# Side-chain edits to a ferredoxin minibinder

Target (ferredoxin): MKIHIDHRTCIGSGQCTLTAPTVFTQDDDGYAALVPDGSQTAPPRQVTQAALSCPVQAIAVRNDPPDA

Starting binder (79 residues): SNMFIILFIKGVSRMVKRFKRKVLNGEADREKKLRKLRDLYISHSILKEERKLKPDFADKIDRLMKQIEDLISFVKRAL

Modelled complex:
């Protein structure tokens, strides 16, 4: 699973941190950042939910699906 | 479901309080203030639209929108 945060787009509302706290944290300025190694252990559904609920679509998630 | 608006109100309320504290402590330069003004205007617009969809949250939304408006004014004076 690959997670990309568009730091220029983030408004710092913190919903991703509240939705998936093992994956996302807020930096010193309040913007979304990745918890170290958090994406390796997080349920993909929580990460997907955080990305979908982001009101400015600052989070992109690419699941590495075996199906192509 | 009401999960989006509940979490959004909570997150934005925290953002407003934290940034006001940063400005009061002298920890926000002009670039950070200008960027936060953008964030605050966007958050205000989202709340205004959510107010239409979630009338049960109108009182909470109105109070938070007022806090955002006050912070915008405060930050503009501090530029």
């Amino acid at each position: 699973m690959k997670i990309h945060i568009d730091h220029r787009t983030c408004i710092g509302s913190g919903q991703c941190t509240l939705t998936a706290p093992t994956v996302f944290t807020q930096d010193d300025d309040g913007y979304a950042a990745l918890v170290p190694d958090g994406s390796q252990t997080a349920p993909p559904r929580q990460v997907t939910q955080a990305a979908l609920s982001c009101p400015v679509q600052a989070i992109a998630v690419r699941n590495d699906p075996p199906d192509a | 479901s009401n999960m989006f608006i509940i979490l959004f109100i909570k997150g934005v309320s925290r953002m407003v309080k934290r940034f006001k504290r940063k400005v009061l402590n002298g920890e926000a330069d002009r670039e950070k203030k200008l960027r936060k003004l953008r964030d605050l205007y966007i958050s205000h617009s989202i709340l205004k639209e959510e107010r239409k969809l979630k009338p049960d949250f109108a009182d909470k939304i109105d109070r938070l929108m007022k806090q955002i408006e006050d912070l915008i004014s405060f930050v503009k004076r501090a530029l």

The site on the target comprises a loop from His7 to Ser13, helical Gln15 and Leu18, strand residue Tyr31, and further loops bearing Asp28, Asp29 and Pro55. The binder meets it with its first two helices. All structures and outcomes here come from computational prediction, and none was measured.

## Step 1

Binder Lys10 to Tyr and Lys36 to Val are together predicted to be deleterious. Lys10 packs against target Leu18, and Lys36 donates a hydrogen bond to target Tyr31. Valine cannot make that bond, but the variant has no reliable pose, and either edit could be responsible.

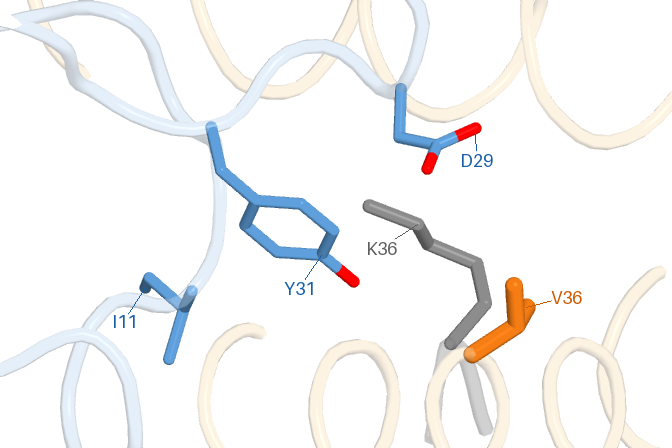
Lys36 to Val near target Asp29 and Tyr31, with the old side chain gray, the new one orange and target residues blue. Throughout, dashed lines are the polar contacts of just the one model drawn; the text goes by what most predictions agree on, which may be fewer bonds.

## Step 2

With Phe4 to Ile, Met15 to Phe, Lys36 to Phe and Arg38 to Ala, the binder scores below the starting design. The original residues touch, respectively, the target's Gln15 and Pro55, Gly12, Tyr31, and the backbone of Arg8 and Cys10. Losing the lysine and arginine hydrogen bonds may matter, although the model cannot place this variant confidently.

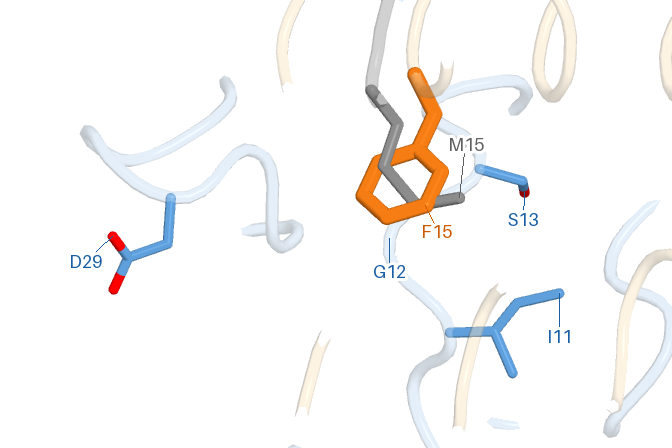
Met15 to Phe near target Ile11, Gly12 and Ser13.

## Step 3

Phe8 to Tyr with Ser43 to Val is predicted to be neutral, and neither is kept. On helix 1, the tyrosine retains packing on target Ser13 and Pro55 but loses Gln15. On helix 2, the valine packs against target Ile11, which serine only grazes. Binder Val12 also gains a backbone hydrogen bond with target Ser13, so gains and losses may cancel.

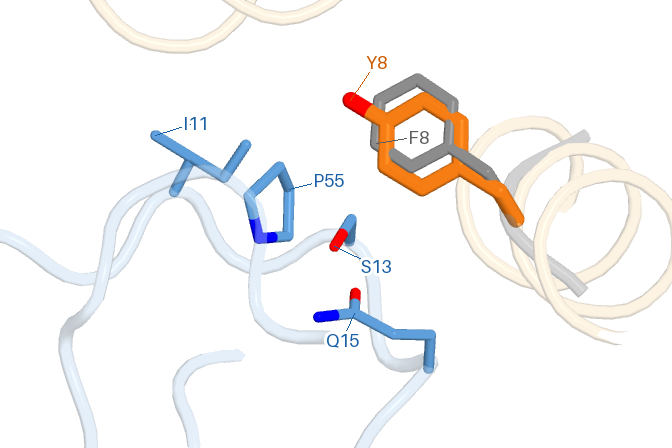
Phe8 to Tyr among target Ile11, Ser13, Gln15 and Pro55.

## Step 4

Phe4 to Ala, Leu7 to Asn, Lys20 to Arg and Glu50 to Gln give much higher predicted affinity, and all are carried forward. Position 4 exchanges packing on target Gln15 and Pro55 for a backbone hydrogen bond to Gln15. Asn7 gives up leucine's contact with Gln15, stays against target Leu18 and hydrogen bonds to target Thr19. Positions 20 and 50 make no lasting target contact. Smaller or more polar residues may let helix 1 settle against the target helix, but no single edit can be credited.

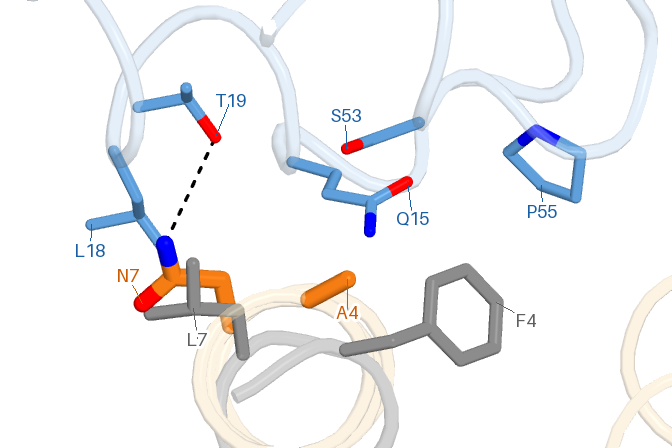
Leu7 to Asn and Phe4 to Ala beside target Gln15, Leu18, Thr19 and Pro55.

## Step 5

The predicted effect of Ser1 to Asn with Arg38 to Leu is strongly negative, and no dependable pose emerges. Ser1 lies off the interface, whereas Arg38 hydrogen bonds to the backbone of target Arg8 and Cys10. Leucine has no side-chain donor, making it the likelier cause.

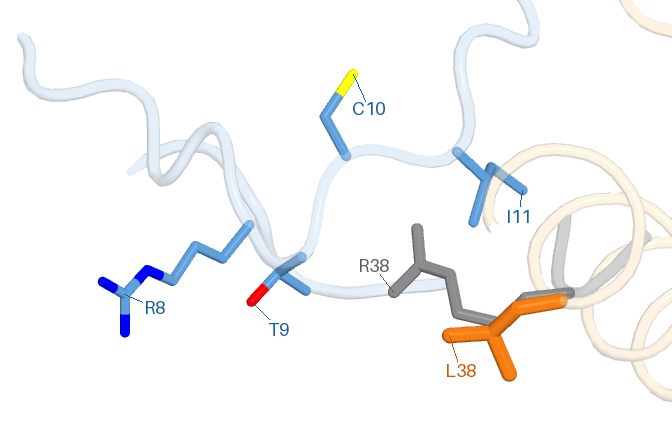
Arg38 to Leu beside the target loop from Arg8 to Ile11.

## Step 6

Arg35 to Tyr scores far below the best design so far. Both side chains pack on target Tyr31, but only arginine hydrogen bonds to the backbone of target His7 and Cys10. Its long reach and multiple donors appear to suit this loop in a way that a ring does not.

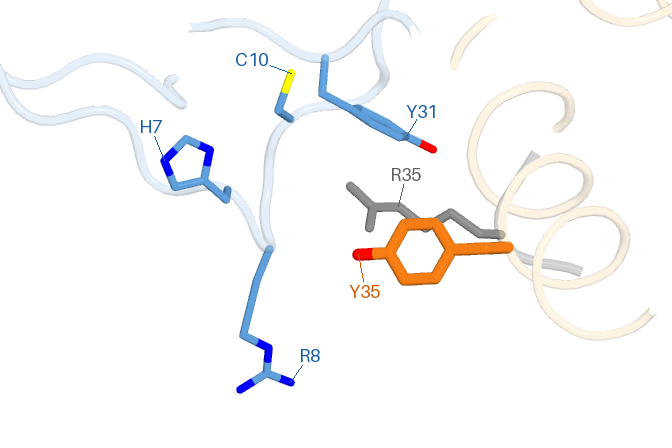
Arg35 to Tyr with target His7, Arg8, Cys10 and Tyr31.

## Step 7

Ile5 to Asn and Asp56 to Gly are jointly predicted to be beneficial, and both are retained. Neither position, in helices 1 and 3 respectively, holds a target contact before or after, so the contacts leave the gain unexplained.

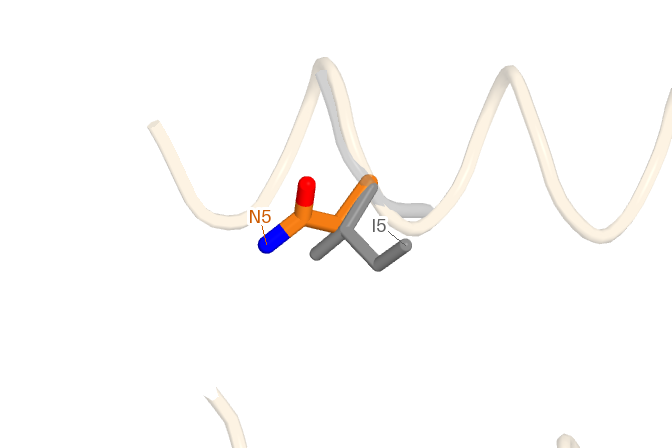
Ile5 to Asn, with no target residue near enough to draw.

## Step 8

Predicted affinity is much lower with Phe8 to Asn. In the best design so far, the ring lies across target Ile11, Ser13, Gln15 and Pro55. The variant cannot be placed reliably, probably because a small polar amide cannot cover this partly hydrophobic patch.

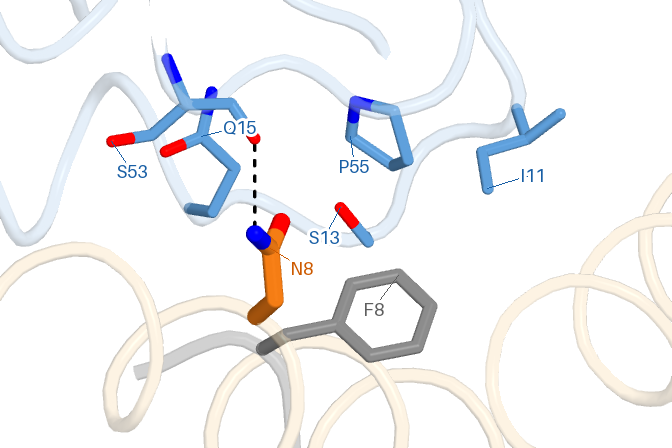
Phe8 to Asn among target Ile11, Ser13, Gln15 and Pro55.

## Step 9

Gly11 to Thr with Met15 to Tyr is predicted to be strongly deleterious. On helix 1, Gly11 brushes target Ser13 and Leu18, while Met15 now only skims target Ile11, Gly12 and Ser13. Added bulk may crowd this close approach, though the variant's pose is too uncertain to tell.

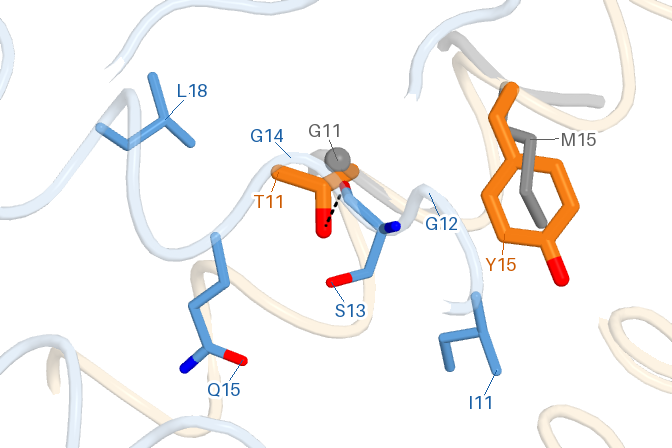
Gly11 to Thr and Met15 to Tyr facing target Ile11 to Gln15 and Leu18.

## Step 10

Ile46 to Lys has a negative predicted effect. Like isoleucine, the lysine packs on target Pro55, and it adds a hydrogen bond to that residue's backbone. However, binder Phe8 loses its packing on target Ile11. A branched hydrophobe may support this nonpolar cluster better than a flexible, charged chain.

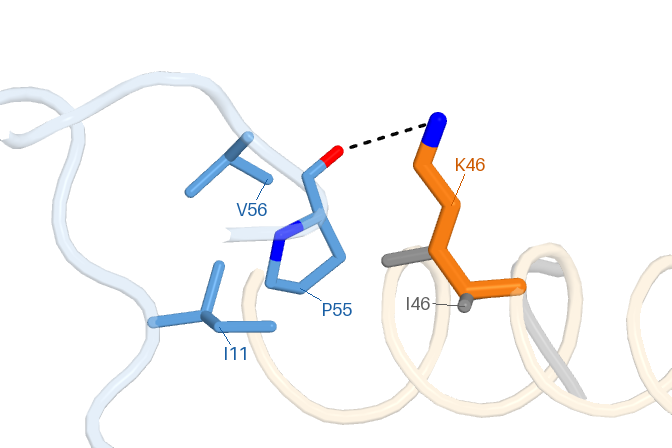
Ile46 to Lys near target Ile11, Pro55 and Val56.

## Step 11

Asp39 to Asn scores below the best design so far. The amide keeps the packing on target Ile11 and the hydrogen bond to target Tyr31, and newly bonds to the Ile11 backbone, but no longer packs on Tyr31. Binder Lys36 switches from Tyr31 to the backbone of target Asp29. The carboxylate may help organize the basic residues around it on helix 2.

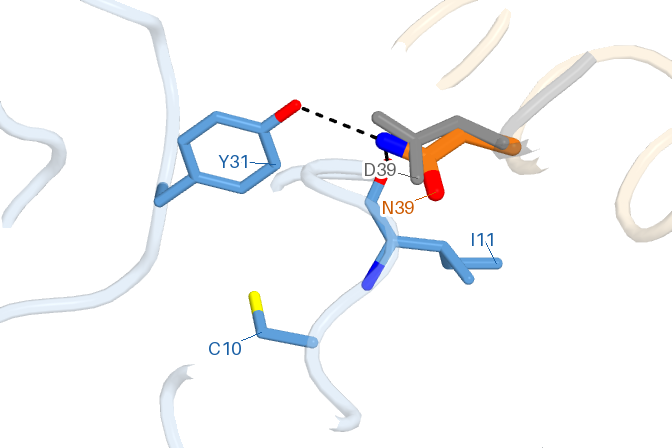
Asp39 to Asn with target Cys10, Ile11 and Tyr31.

## Step 12

Lys36 to Ile lowers predicted affinity sharply. The hydrogen bond to target Tyr31 disappears, and isoleucine finds no steady partner. Binder Lys22 also loses its bond to the target Asp28 backbone, while new bonds from binder Arg18 to the backbone of target Gly12 and Asp29 apparently fail to compensate. A long donor seems preferred here, consistent with steps 1 and 2.

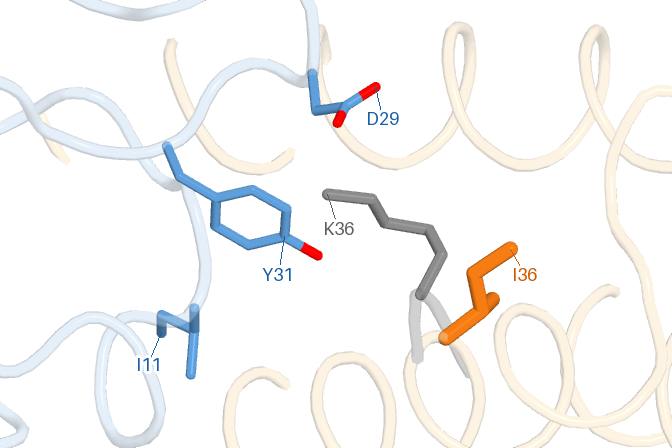
Lys36 to Ile near target Ile11, Asp29 and Tyr31.

## Step 13

Together, Phe8 to Asp, Lys10 to Arg, Arg35 to Gln and Asp39 to Arg are predicted to be highly deleterious, leaving no trustworthy pose. They put a charge on the target's Ile11 and Pro55 patch, alter the contact with its Leu18, shorten the donor reaching its His7 and Cys10, and reverse a charge beside its Tyr31. Their contributions cannot be separated.

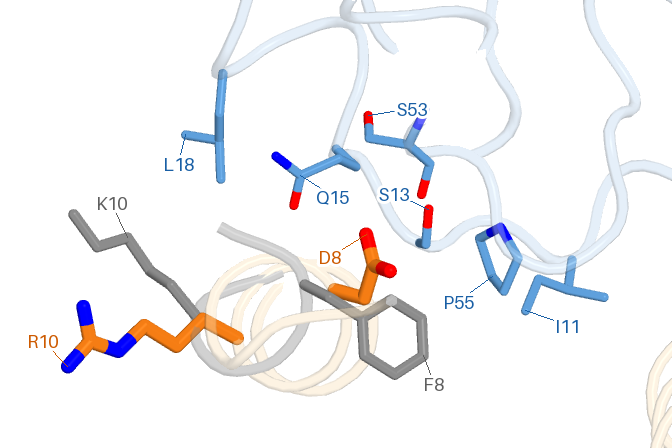
Phe8 to Asp and Lys10 to Arg near target Ile11, Gln15, Leu18 and Pro55.

## Step 14

For Arg35 to His, the predicted effect is strongly negative. Like tyrosine, histidine packs on target Tyr31 without bonding to the His7 and Cys10 backbone. Binder Arg38 also loses its hydrogen bond to target Arg8, suggesting that the two arginines hold the loop cooperatively.

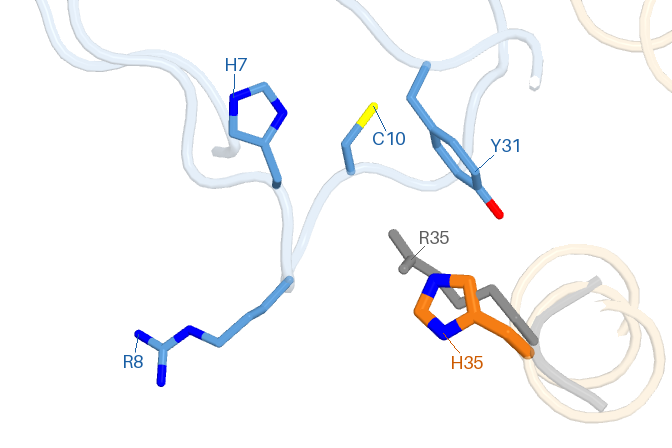
Arg35 to His with target His7, Arg8, Cys10 and Tyr31.

## Step 15

Met15 to Asn scores far below the best design so far. In place of methionine's light contact, asparagine hydrogen bonds to the backbone of target Gly12. Binder Val12 and Arg14 gain bonds to target Ser13 and Gln26, respectively, while binder Lys36 loses its bond to target Tyr31. That loss recalls steps 11 and 12, but the contacts do not clearly account for so large a drop.

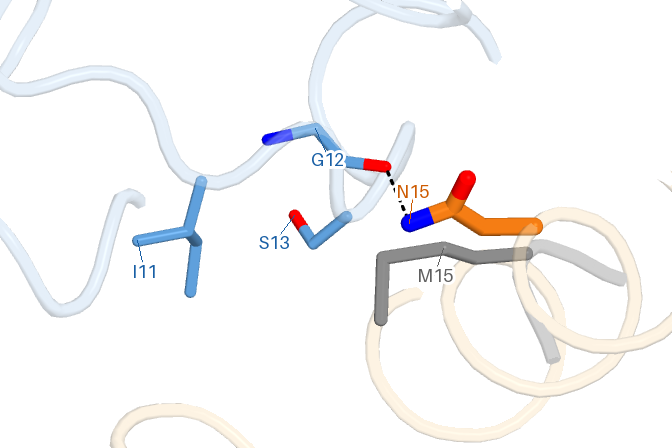
Met15 to Asn beside target Ile11, Gly12 and Ser13.

## Step 16

Met3 to Tyr with Asn7 to Leu gives much lower predicted affinity. Position 3 stays clear of the target, and position 7 packs on target Leu18 with either residue. Leucine cannot form the Thr19 hydrogen bond seen in step 4, but that bond is not evident in every model of Asn7, so the cause remains uncertain.

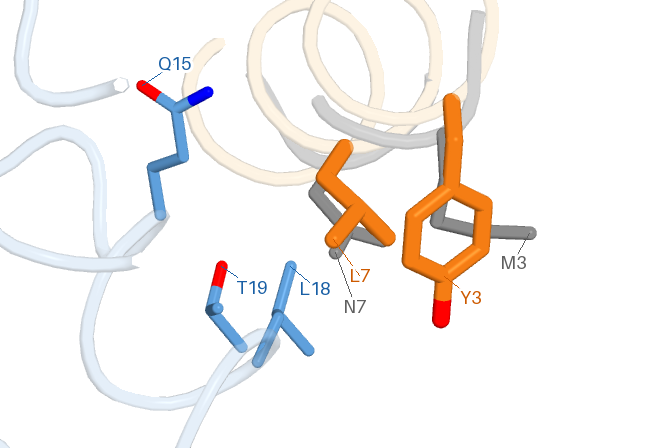
Asn7 to Leu and Met3 to Tyr, shown with target Gln15, Leu18 and Thr19.

## Step 17

Glu49 to Arg is predicted to be beneficial and is carried forward. Neither side chain at this helix 2 position makes a persistent target contact. The charge reversal could act through longer-range electrostatics or the binder's own fold, but no contact explains it.

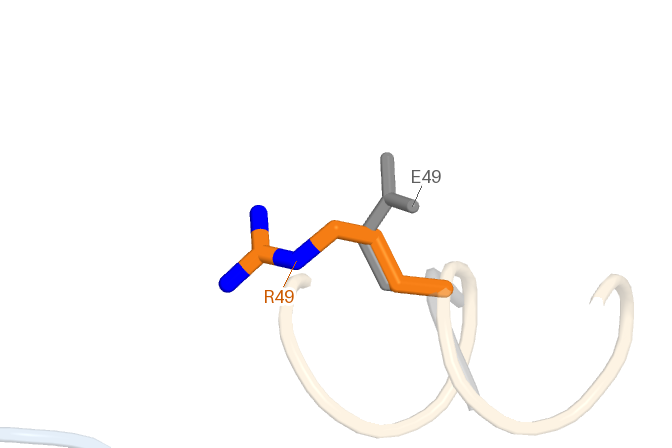
Glu49 to Arg, with no target residue within drawing range.

## Step 18

Phe8 to Tyr with Arg35 to Glu has a large negative predicted effect, and the binder's placement is uncertain. Tyrosine keeps a ring for the target's Pro55 patch and was tolerated alongside Val43 in step 3. Glutamate is therefore the stronger suspect, since it cannot donate hydrogen bonds to the backbone of target His7 and Cys10.

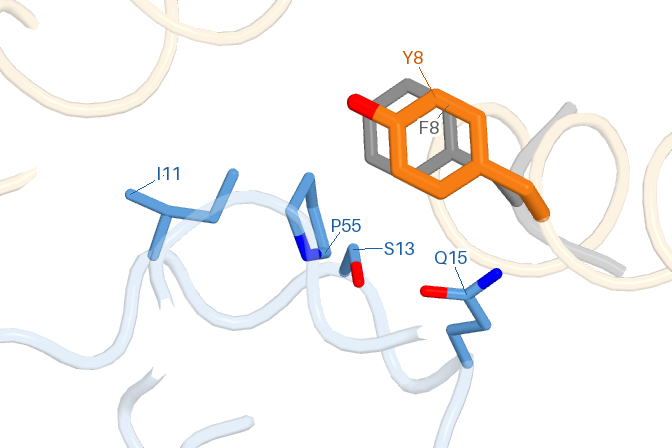
Phe8 to Tyr, with the variant laid onto the earlier design's pose, among target Ile11, Ser13, Gln15 and Pro55.

## The best design and what the target favors

The best design overall combines the edits of steps 4, 7 and 17. It scores far above the starting design and has a confidently predicted interface.

Final binder: SNMANINFIKGVSRMVKRFRRKVLNGEADREKKLRKLRDLYISHSILKRQRKLKPGFADKIDRLMKQIEDLISFVKRAL

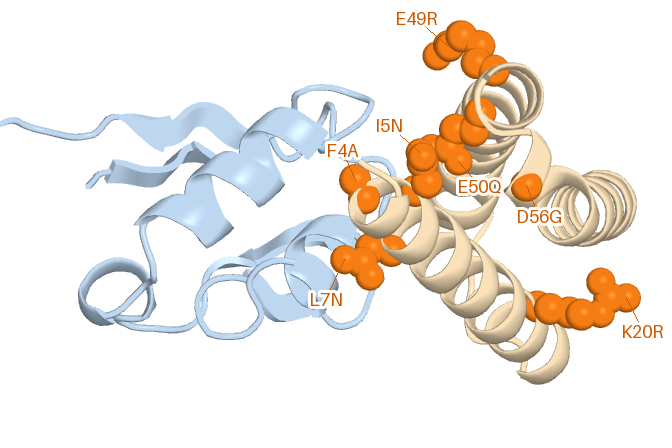
The final complex, with the target pale blue, the binder pale orange and side chains that differ from the start as orange spheres.

The predictions favor long, basic hydrogen bond donors on binder helix 2: Arg35 and Arg38 for the backbone of the target's His7 to Cys10 loop, and Lys36 for its Tyr31, supported by an acidic Asp39. Binder Lys22 and Lys32 form salt bridges with target Asp29, though neither is varied here. The target's Ile11 and Pro55 are best covered by an aromatic ring at binder position 8 and branched hydrophobes at 42 and 46. Against the target's Gln15 to Thr19 helix, Ala4 and Asn7 are favored as part of a combined change, with Lys10 resting on target Leu18.

The models argue against rings at binder position 35, nonpolar residues at 36 and probably 38, and asparagine at 8, 15 or 39. Lysine at 46 and added bulk at 11 and 15 together also fare poorly. An extra hydrogen bond is not by itself a predicted gain, particularly when established contacts are lost alongside it.